Scientist: A lone isoleucine sits between a glycine and a glutamate on a loop at this site. The target is a protein from leotiomyceta annotated as "Tat pathway signal sequence", possibly just one domain of it.

Target: MLSAPAQSAVEYKPIVYSSGFGIEKSPFQGPPSDENNELWSDLYNFGITRLSTDEARPLENKTLPLPDQEGGYIVQLSVFHQLHCLNLVRRGLYGEVDFSNIDDLLGIEHLDHCIDTIRQGIMCHSDVTPLTFARQDKTGPMKAVAEVVHSCRNFERVQLWALKRRVKENFDRMAVVDNDPLGWGSYQYVP

Starting minibinder: MIIKIKLGELSEETKKIMIEILEALIEIVEEELEENKKNGDKDDDDLYVLHLNLRKILHAFKWALDKKENDDKAPKSTTLVIDDDGVRVEQER

Structure prediction before any mutation:
């Protein structure tokens, strides 16, 4: 069983999905605009999280300590990374791909990474909710109905947990902490 | 406590008034957040959350009012749900 500090925020509730068509379109849909870009960004823009030493100690994977006076260890919850990636793919869908600049955000290589990250997340959680079939009229064909009840994590609780732990100020990303409690200050991923 | 507001059941006049109120509240919250930042007050989590929730509500009202983005019954299917955990927008039949 892997350690997840945010597990204490996890609870499940029933949510009925909307179809995303016609009268069930949501404010998250449509061509990118200042308003819907803000709506998407607000889902995850606090996604850099500070863990205490006690929260970090049982982590399966090491992470780096923060170099500020408060200390602790930096993580990002995977759901916020996935939402960030999905928003970038959305913008790319509407033609905001930058083929001339291998930028971190809208460059094709980063968008390709974003698609694969979302695929992994979907497979990792493997939603087993049975989508049902119905007829629109008595003689019509069976059609899938995606607007069914799903058992979902309460996203707002996870969001609040992370928001309260957000790293509020810039820090020197080049700083090396050599006296952190776990001895992780020089951790380097080696493939 | 759960509050559910079906935005399509509100008149266009009511939605416009709510948008003006929300914009004013958001401006006040933004000014307070900026003042706290200047004074070095870093314990603004509740105010930060309020700001995010007010923006969610504002966007939902604007969406429900925008006739260009809505088909026949789209505004009637948008519901704001407010509970102990925050604000979310649902599309319901």
């Amino acid at each position: 069983m892997l350690s997840a500090p945010a597990q204490s925020a996890v609870e499940y509730k029933p949510i009925v999905y909307s179809s995303g068509f016609g009268i069930e379109k949501s404010p998250f849909q449509g061509p990118p605009s200042d308003e819907n870009n803000e709506l998407w960004s607000d889902l995850y823009n606090f996604g850099i999280t500070r863990l205490s030493t006690d929260e970090a100690r049982p982590l399966e994977n090491k992470t780096l300590p923060l170099p500020d006076q408060e200390g602790g260890y930096i993580v990002q919850l995977s759901v916020f990374h996935q939402l960030h990636c999905l928003n970038l793919v959305r913008r790319g869908l509407y033609g905001e791909v930058d083929f001339s600049n291998i930028d971190d955000l809208l460059g094709i290589e980063h968008l390709d990474h974003c698609i694969d990250t979302i695929r992994q997340g979907i497979m990792c959680h493997s939603d087993v909710t049975p989508l049902t079939f119905a007829r629109q009229d008595k003689t019509g064909p069976m059609k899938a109905v995606a607007e069914v009840v799903h058992s979902c994590r309460n996203f707002e609780r996870v969001q609040l947990w992370a928001l309260k732990r957000r790293v509020k100020e810039n820090f020197d990303r080049m700083a090396v902490v050599d006296n952190d409690p776990l001895g992780w200050g020089s951790y380097q991923y080696v493939p | 406590m759960i509050i559910k507001i079906k935005l399509g059941e509100l008149s266009e006049e009511t939605k416009k008034i709510m948008i003006e109120i929300l914009e004013a509240l958001i401006e006040i919250v933004e000014e307070e957040l900026e003042e706290n930042k200047k004074n070095g007050d870093k314990d603004d989590d509740d105010l930060y959350v309020l700001h995010l929730n007010l923006r969610k509500i504002l966007h939902a009202f604007k969406w429900a009012l925008d006739k260009k983005e809505n088909d026949d019954k789209a505004p009637k299917s948008t519901t704001l749900v407010i509970d102990d955990d925050g604000v979310r927008v649902e599309q319901e039949r």

Colleague: That is target Ile23, and the site also takes in helices rich in charged residues. All structures and binding changes here are computed, and no measurement confirms them.

Scientist: What does p.Arg55Tyr + p.Lys56Glu do in the binder's second helix?

Colleague: It ranks far lower, with no reliable pose. Binder Arg55 had salt bridges to target Glu38 and Asp42, and Lys56 grazed target Glu156. Removing positive charge and adding negative probably suits this acidic surface badly.

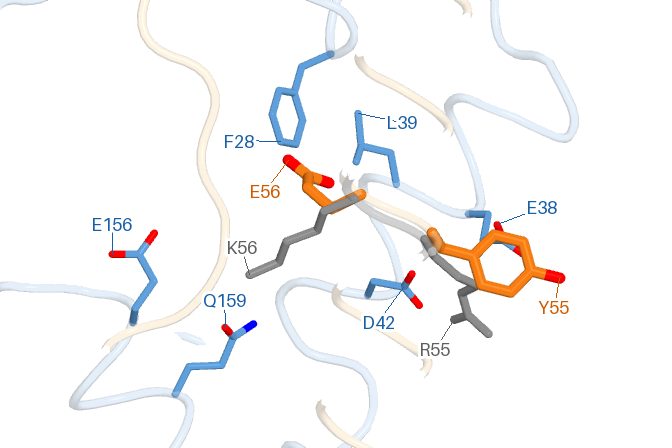
p.Arg55Tyr + p.Lys56Glu overlaid on the earlier pose near target Glu38, Asp42 and Glu156, with old side chains gray, new ones orange and target residues blue. Each close-up shows one of several predicted models, with close polar atoms joined by dashes; the text counts only contacts that most of the models share.

Scientist: And p.Leu52His + p.Ala74Asn, in the second and third helices?

Colleague: That ranks higher and becomes the working design. Binder Leu52 lay against target Asp42, whereas histidine hydrogen-bonds to target Gln159 and rests on Leu163. A polar ring may suit these mixed surroundings better. Binder Asn74 has no lasting contact in this model.

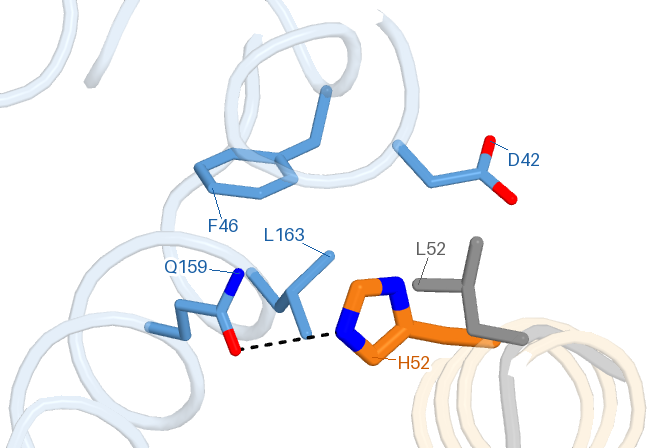
p.Leu52His with target Asp42, Phe46, Gln159 and Leu163.

Scientist: What about p.Lys42Thr + p.Ser77Lys + p.Thr78Tyr + p.Gln91Phe?

Colleague: This is a better predicted binder, so all four carry forward. On the binder's strands, Tyr78 reaches where threonine did not, hydrogen-bonding to target Ser18 and the Glu24 backbone while covering residues 24 to 26. Phe91 turns a glancing touch into packing on target Val16, Tyr17, Ser18, Glu24 and Glu147. The broad rings plausibly help, though binder Lys77 also gains target Ile23. Binder Thr42 keeps the backbone bond to target Lys168, while His52 loses its bond to target Gln159.

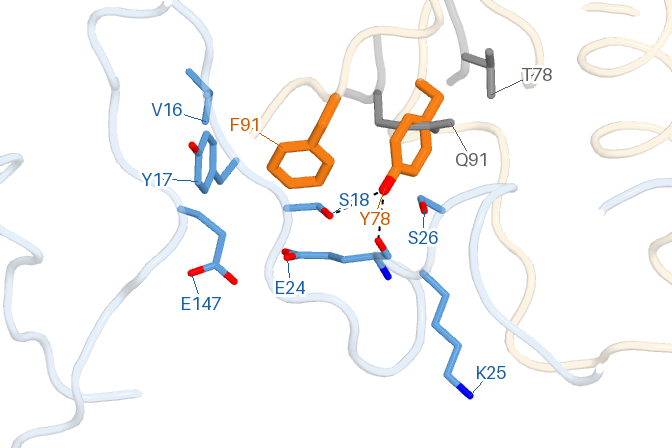
p.Thr78Tyr + p.Gln91Phe with target Val16, Tyr17, Ser18 and Glu24 to Ser26.

Scientist: How does p.Asp45Glu + p.Lys56Phe + p.Gly86Ala + p.Arg93Lys fare?

Colleague: Far lower in rank, with no dependable pose. Binder Asp45 had paired with target Arg166 and Lys168, Lys56 with target Gln159, and Arg93 with the target's Glu147 backbone. Even swaps that preserve charge alter reach, but no culprit can be singled out.

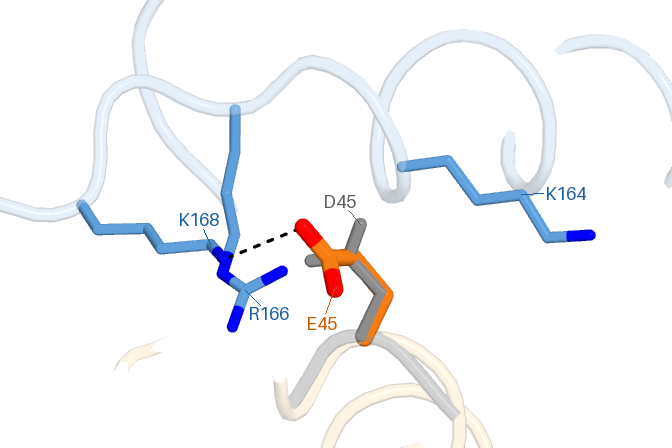
p.Asp45Glu with target Lys164, Arg166 and Lys168.

Scientist: And p.Lys56Ser + p.Asn74Lys + p.Phe91Asn + p.Arg93Lys?

Colleague: A much poorer predicted binder. Binder position 56 loses target Gln159, and 74 loses target Ile23, which it has touched since round three. Asn91 retains only target Ser18, and Lys93 merely brushes target Val16 and Glu147, so the losses are widespread.

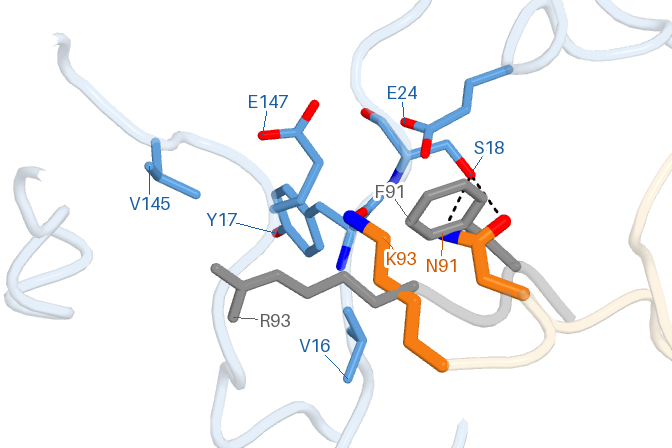
p.Phe91Asn + p.Arg93Lys with target Val16, Tyr17, Ser18 and Glu147.

Scientist: What comes of p.Leu22Val + p.Asp41Asn, in the first helix and the following loop?

Colleague: It ranks higher and is the new working design. Neither position steadily touches the target, before or after. Binder Asp45 gains packing on target Lys164, but the contacts do not really explain the result.

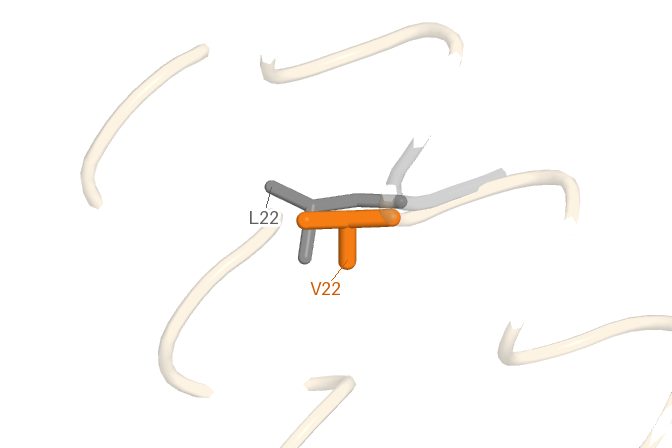
p.Leu22Val, with no target residue near enough to draw.

Scientist: Next, p.Phe91Asn + p.Arg93Tyr near the binder's C-terminus?

Colleague: The design ranks far lower. Asn91 again touches only target Ser18. Tyr93 lies on target Val16 and Val149 but gives up the Glu147 backbone bond. A small amide probably cannot replace the phenyl ring's surface, though either swap could be responsible.

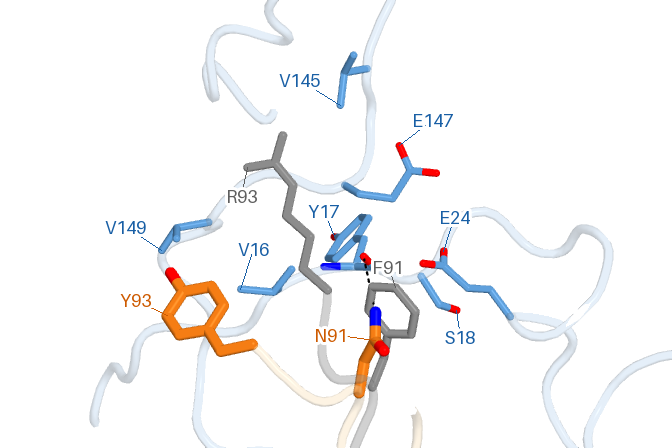
p.Phe91Asn + p.Arg93Tyr with target Val16, Ser18, Glu147 and Val149.

Scientist: What happens with p.Tyr78Gln + p.Phe91Met?

Colleague: It is a poorer predicted binder. Gln78 loses tyrosine's hydrogen bonds and only skims target Lys25, while Met91 just grazes target Ser18 and Glu24. Flexible chains seem to cover this stretch less well than flat rings.

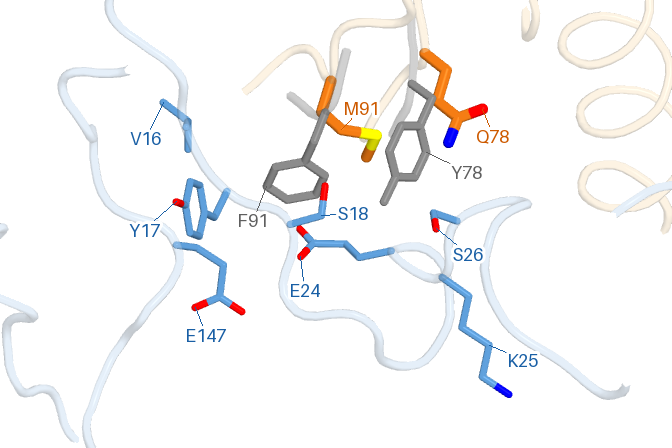
p.Tyr78Gln + p.Phe91Met with target Ser18, Glu24 and Lys25.

Scientist: And p.Val49Met + p.Lys56Leu + p.Asn74Phe + p.Arg93Gln?

Colleague: That ranks much lower. Met49 keeps target Leu160 but loses Leu163, Leu56 cannot hydrogen-bond to target Gln159, and Phe74 leaves target Ile23. Gln93 retains the target's Glu147 backbone bond. Added hydrophobicity brings no extra packing here.

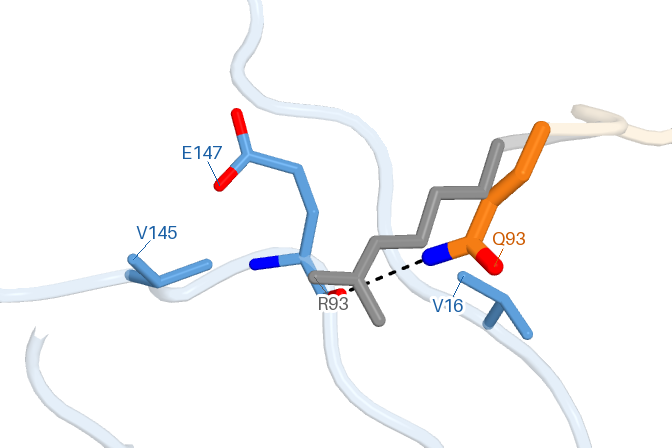
p.Arg93Gln with target Val16, Val145 and Glu147.

Scientist: How about p.His52Gln + p.Trp63Met in the second helix?

Colleague: Its rank falls a long way. Binder His52 by now sits against target Phe46 and Leu163, where glutamine manages only a faint touch on Leu163, so polarity alone seems insufficient. Met63 still meets target Ser26 and Pro27, though with a smaller side chain than tryptophan.

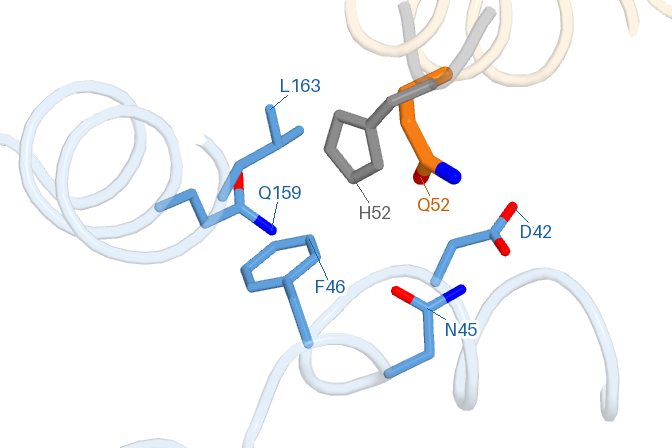
p.His52Gln with target Asp42, Asn45, Phe46 and Leu163.

Scientist: What of p.Ile2Thr + p.Lys15Leu + p.Lys62Arg + p.Pro75Ala?

Colleague: A better predicted binder, which takes over as the working design. Only position 62 contacts the target, and arginine adds packing to the existing salt bridge with target Glu35. Binder Asn74 also gains hydrogen bonds to the target backbone at Gly22 and Ile23. Removing the neighbouring proline might allow that, but no swap is isolated.

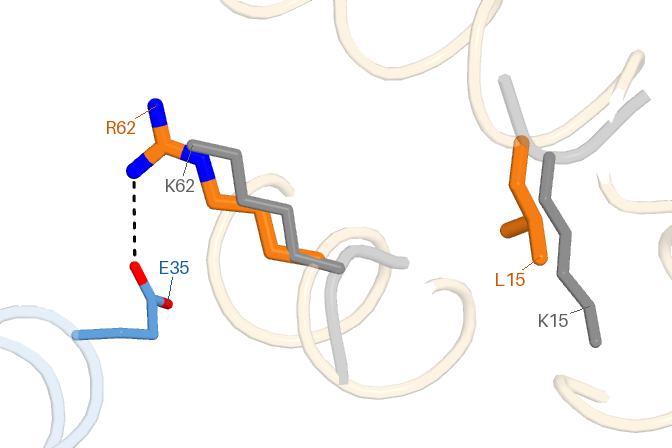
p.Lys15Leu + p.Lys62Arg, with target Glu35.

Scientist: And p.His52Leu + p.Arg62Lys + p.Asn74Ala + p.Phe91Gln?

Colleague: Restoring these starting residues ranks far lower. Leu52 trades target Phe46 and Leu163 for Asp42, Lys62 keeps only its salt bridge, and Ala74 loses the bonds to the target's backbone. Gln91 hydrogen-bonds to target Ser18 and Glu24 but abandons Val16 and Tyr17.

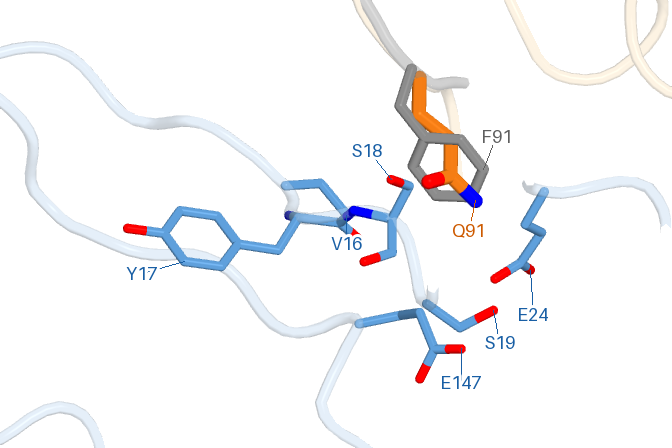
p.Phe91Gln with target Val16, Tyr17, Ser18 and Glu24.

Scientist: What about the loop swaps p.Asp85Gly + p.Arg93Glu?

Colleague: They rank lower. Glycine forfeits aspartate's hydrogen bond to target Asn154 and salt bridge to Arg157, apparently without enough benefit from removing a like charge near target Glu11. Glu93 leaves target Val16 and Glu147, perhaps repelled by the latter.

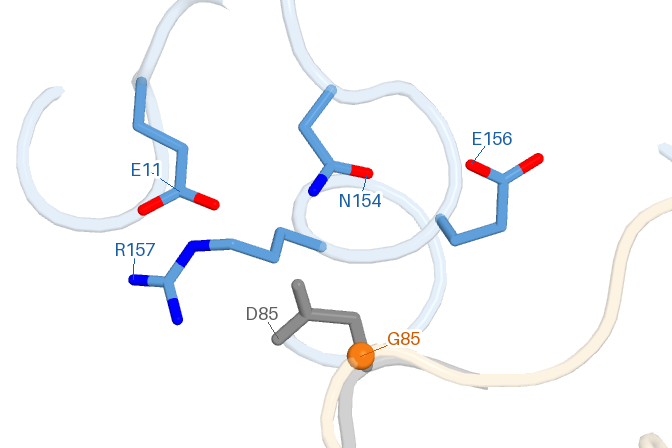
p.Asp85Gly with target Glu11, Asn154 and Arg157.

Scientist: How does p.Thr42Glu + p.Asp43Leu + p.Lys77Gly + p.Tyr78Val do?

Colleague: It is a far poorer predicted binder. Glu42 forms a salt bridge with target Lys168, and position 43 stays out of contact. But Gly77 loses target Ile23, and Val78 loses all of tyrosine's contacts. Uncovering that target loop probably outweighs the new charge pair.

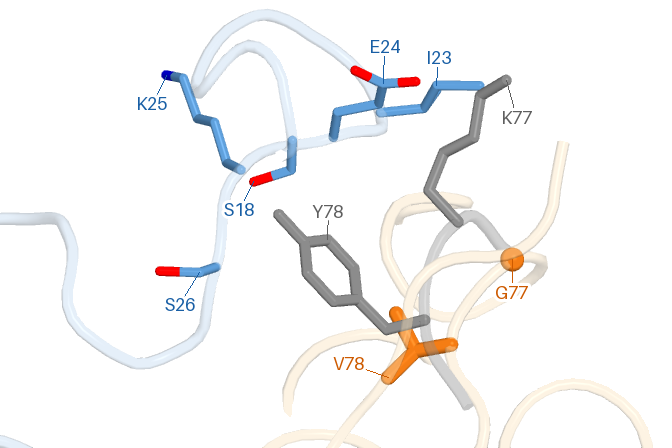
p.Lys77Gly + p.Tyr78Val with target Ser18 and Ile23 to Ser26.

Scientist: And p.Lys37Arg + p.Tyr48Asn + p.Lys77Val + p.Phe91Met?

Colleague: This one ranks lower. Position 37 loses its salt bridge to target Glu169, and Asn48 lacks tyrosine's packing on target Leu163 and Arg166. Val77 still meets target Ile23, but Met91 misses target Val16 and Tyr17. The lost rings may again matter.

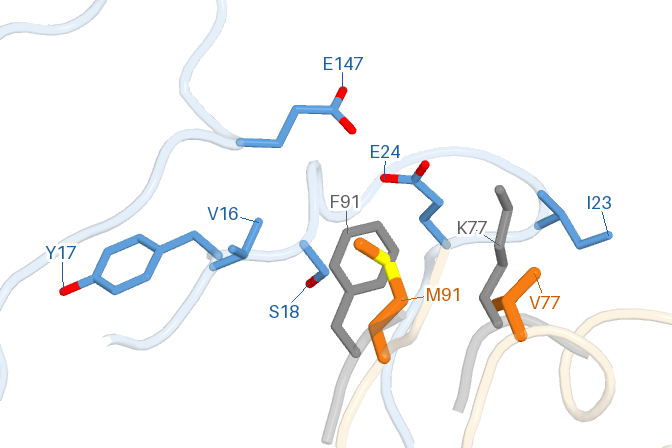
p.Lys77Val + p.Phe91Met with target Val16, Tyr17 and Ile23.

Scientist: What does p.Arg62Lys + p.Trp63Phe give?

Colleague: A poorer predicted binder. Lys62 still pairs with target Glu35 and Phe63 still lies on target Ser26 and Pro27. Binder His59 shifts its hydrogen bond from target Asp42 to Glu38, but the contacts offer no clear explanation.

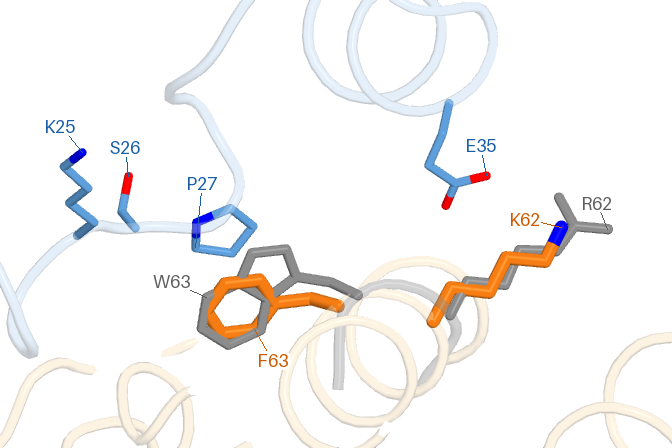
p.Arg62Lys + p.Trp63Phe with target Ser26, Pro27 and Glu35.

Scientist: And p.Asp44Lys + p.Trp63Tyr?

Colleague: The pair ranks far lower. Tyr63 keeps tryptophan's partners and adds a bond to the target's Lys25 backbone. However, Lys44 loses the salt bridge to target Arg166, as does binder Asp45. A positive charge beside that arginine is a plausible cause.

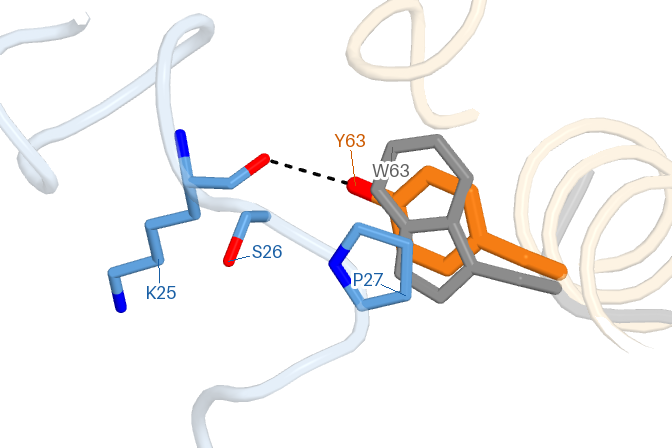
p.Trp63Tyr with target Lys25, Ser26 and Pro27.

Scientist: What about p.Asp84Glu + p.Val87Ile + p.Arg88Lys + p.Phe91Trp, in and beside the third strand?

Colleague: Predicted binding is much poorer. Positions 84 and 87 lose faint contacts, and Lys88 loses packing on target Glu156 while staying near the like-charged Lys13. Trp91 misses target Val16 and Tyr17, and binder Tyr78 loses its bond to target Ser18. A larger ring may simply fit less well.

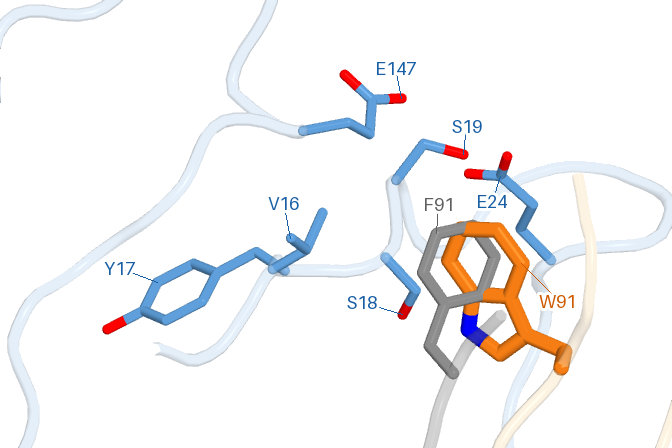
p.Phe91Trp with target Val16, Tyr17, Ser18 and Glu24.

Scientist: Which design is best overall?

Colleague: The working design from round eleven, which includes the swaps from rounds two, three and six. It ranks far higher than the start, and its interface is confidently predicted.

Its sequence: MTIKIKLGELSEETLKIMIEIVEALIEIVEEELEENKKNGNTDDDDLYVLHHNLRKILHAFRWALDKKENDDKNAKKYTLVIDDDGVRVEFER

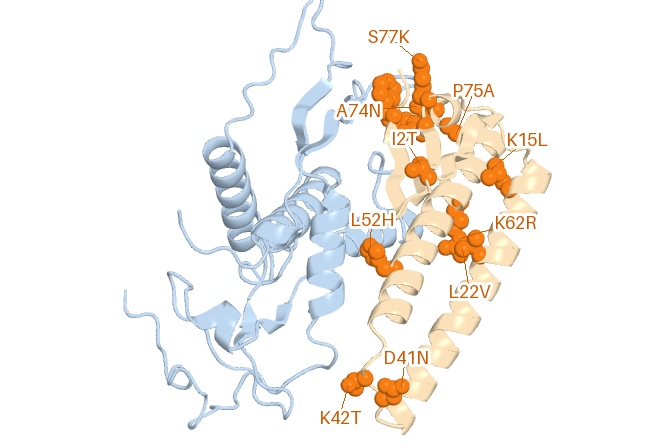
The final complex, with the target pale blue, the binder pale orange and side chains that differ from the start as orange spheres.

Scientist: So what does this target want from a binder?

Colleague: The predictions favor rings over the target's stretch from Val16 to Pro27, namely binder Phe91, Tyr78 and Trp63, with Asn74 bonding to the backbone around target Ile23. Binder Tyr48, Val49 and His52 cover target Leu163.

They also favor matched charges: binder Arg55 and Arg62, with polar His59, facing target Glu35, Glu38 and Asp42, and binder Asp44, Asp45 and Asp85 facing target Arg166, Lys168 and Arg157. Binder Lys56 supplies a long hydrogen-bond donor for target Gln159, and Arg93 lies on target Val16 and Glu147.

The predictions argue against reversing those charges, shrinking the rings or assuming that a similar or larger side chain will serve. Since the swaps come in groups, each single preference remains an inference.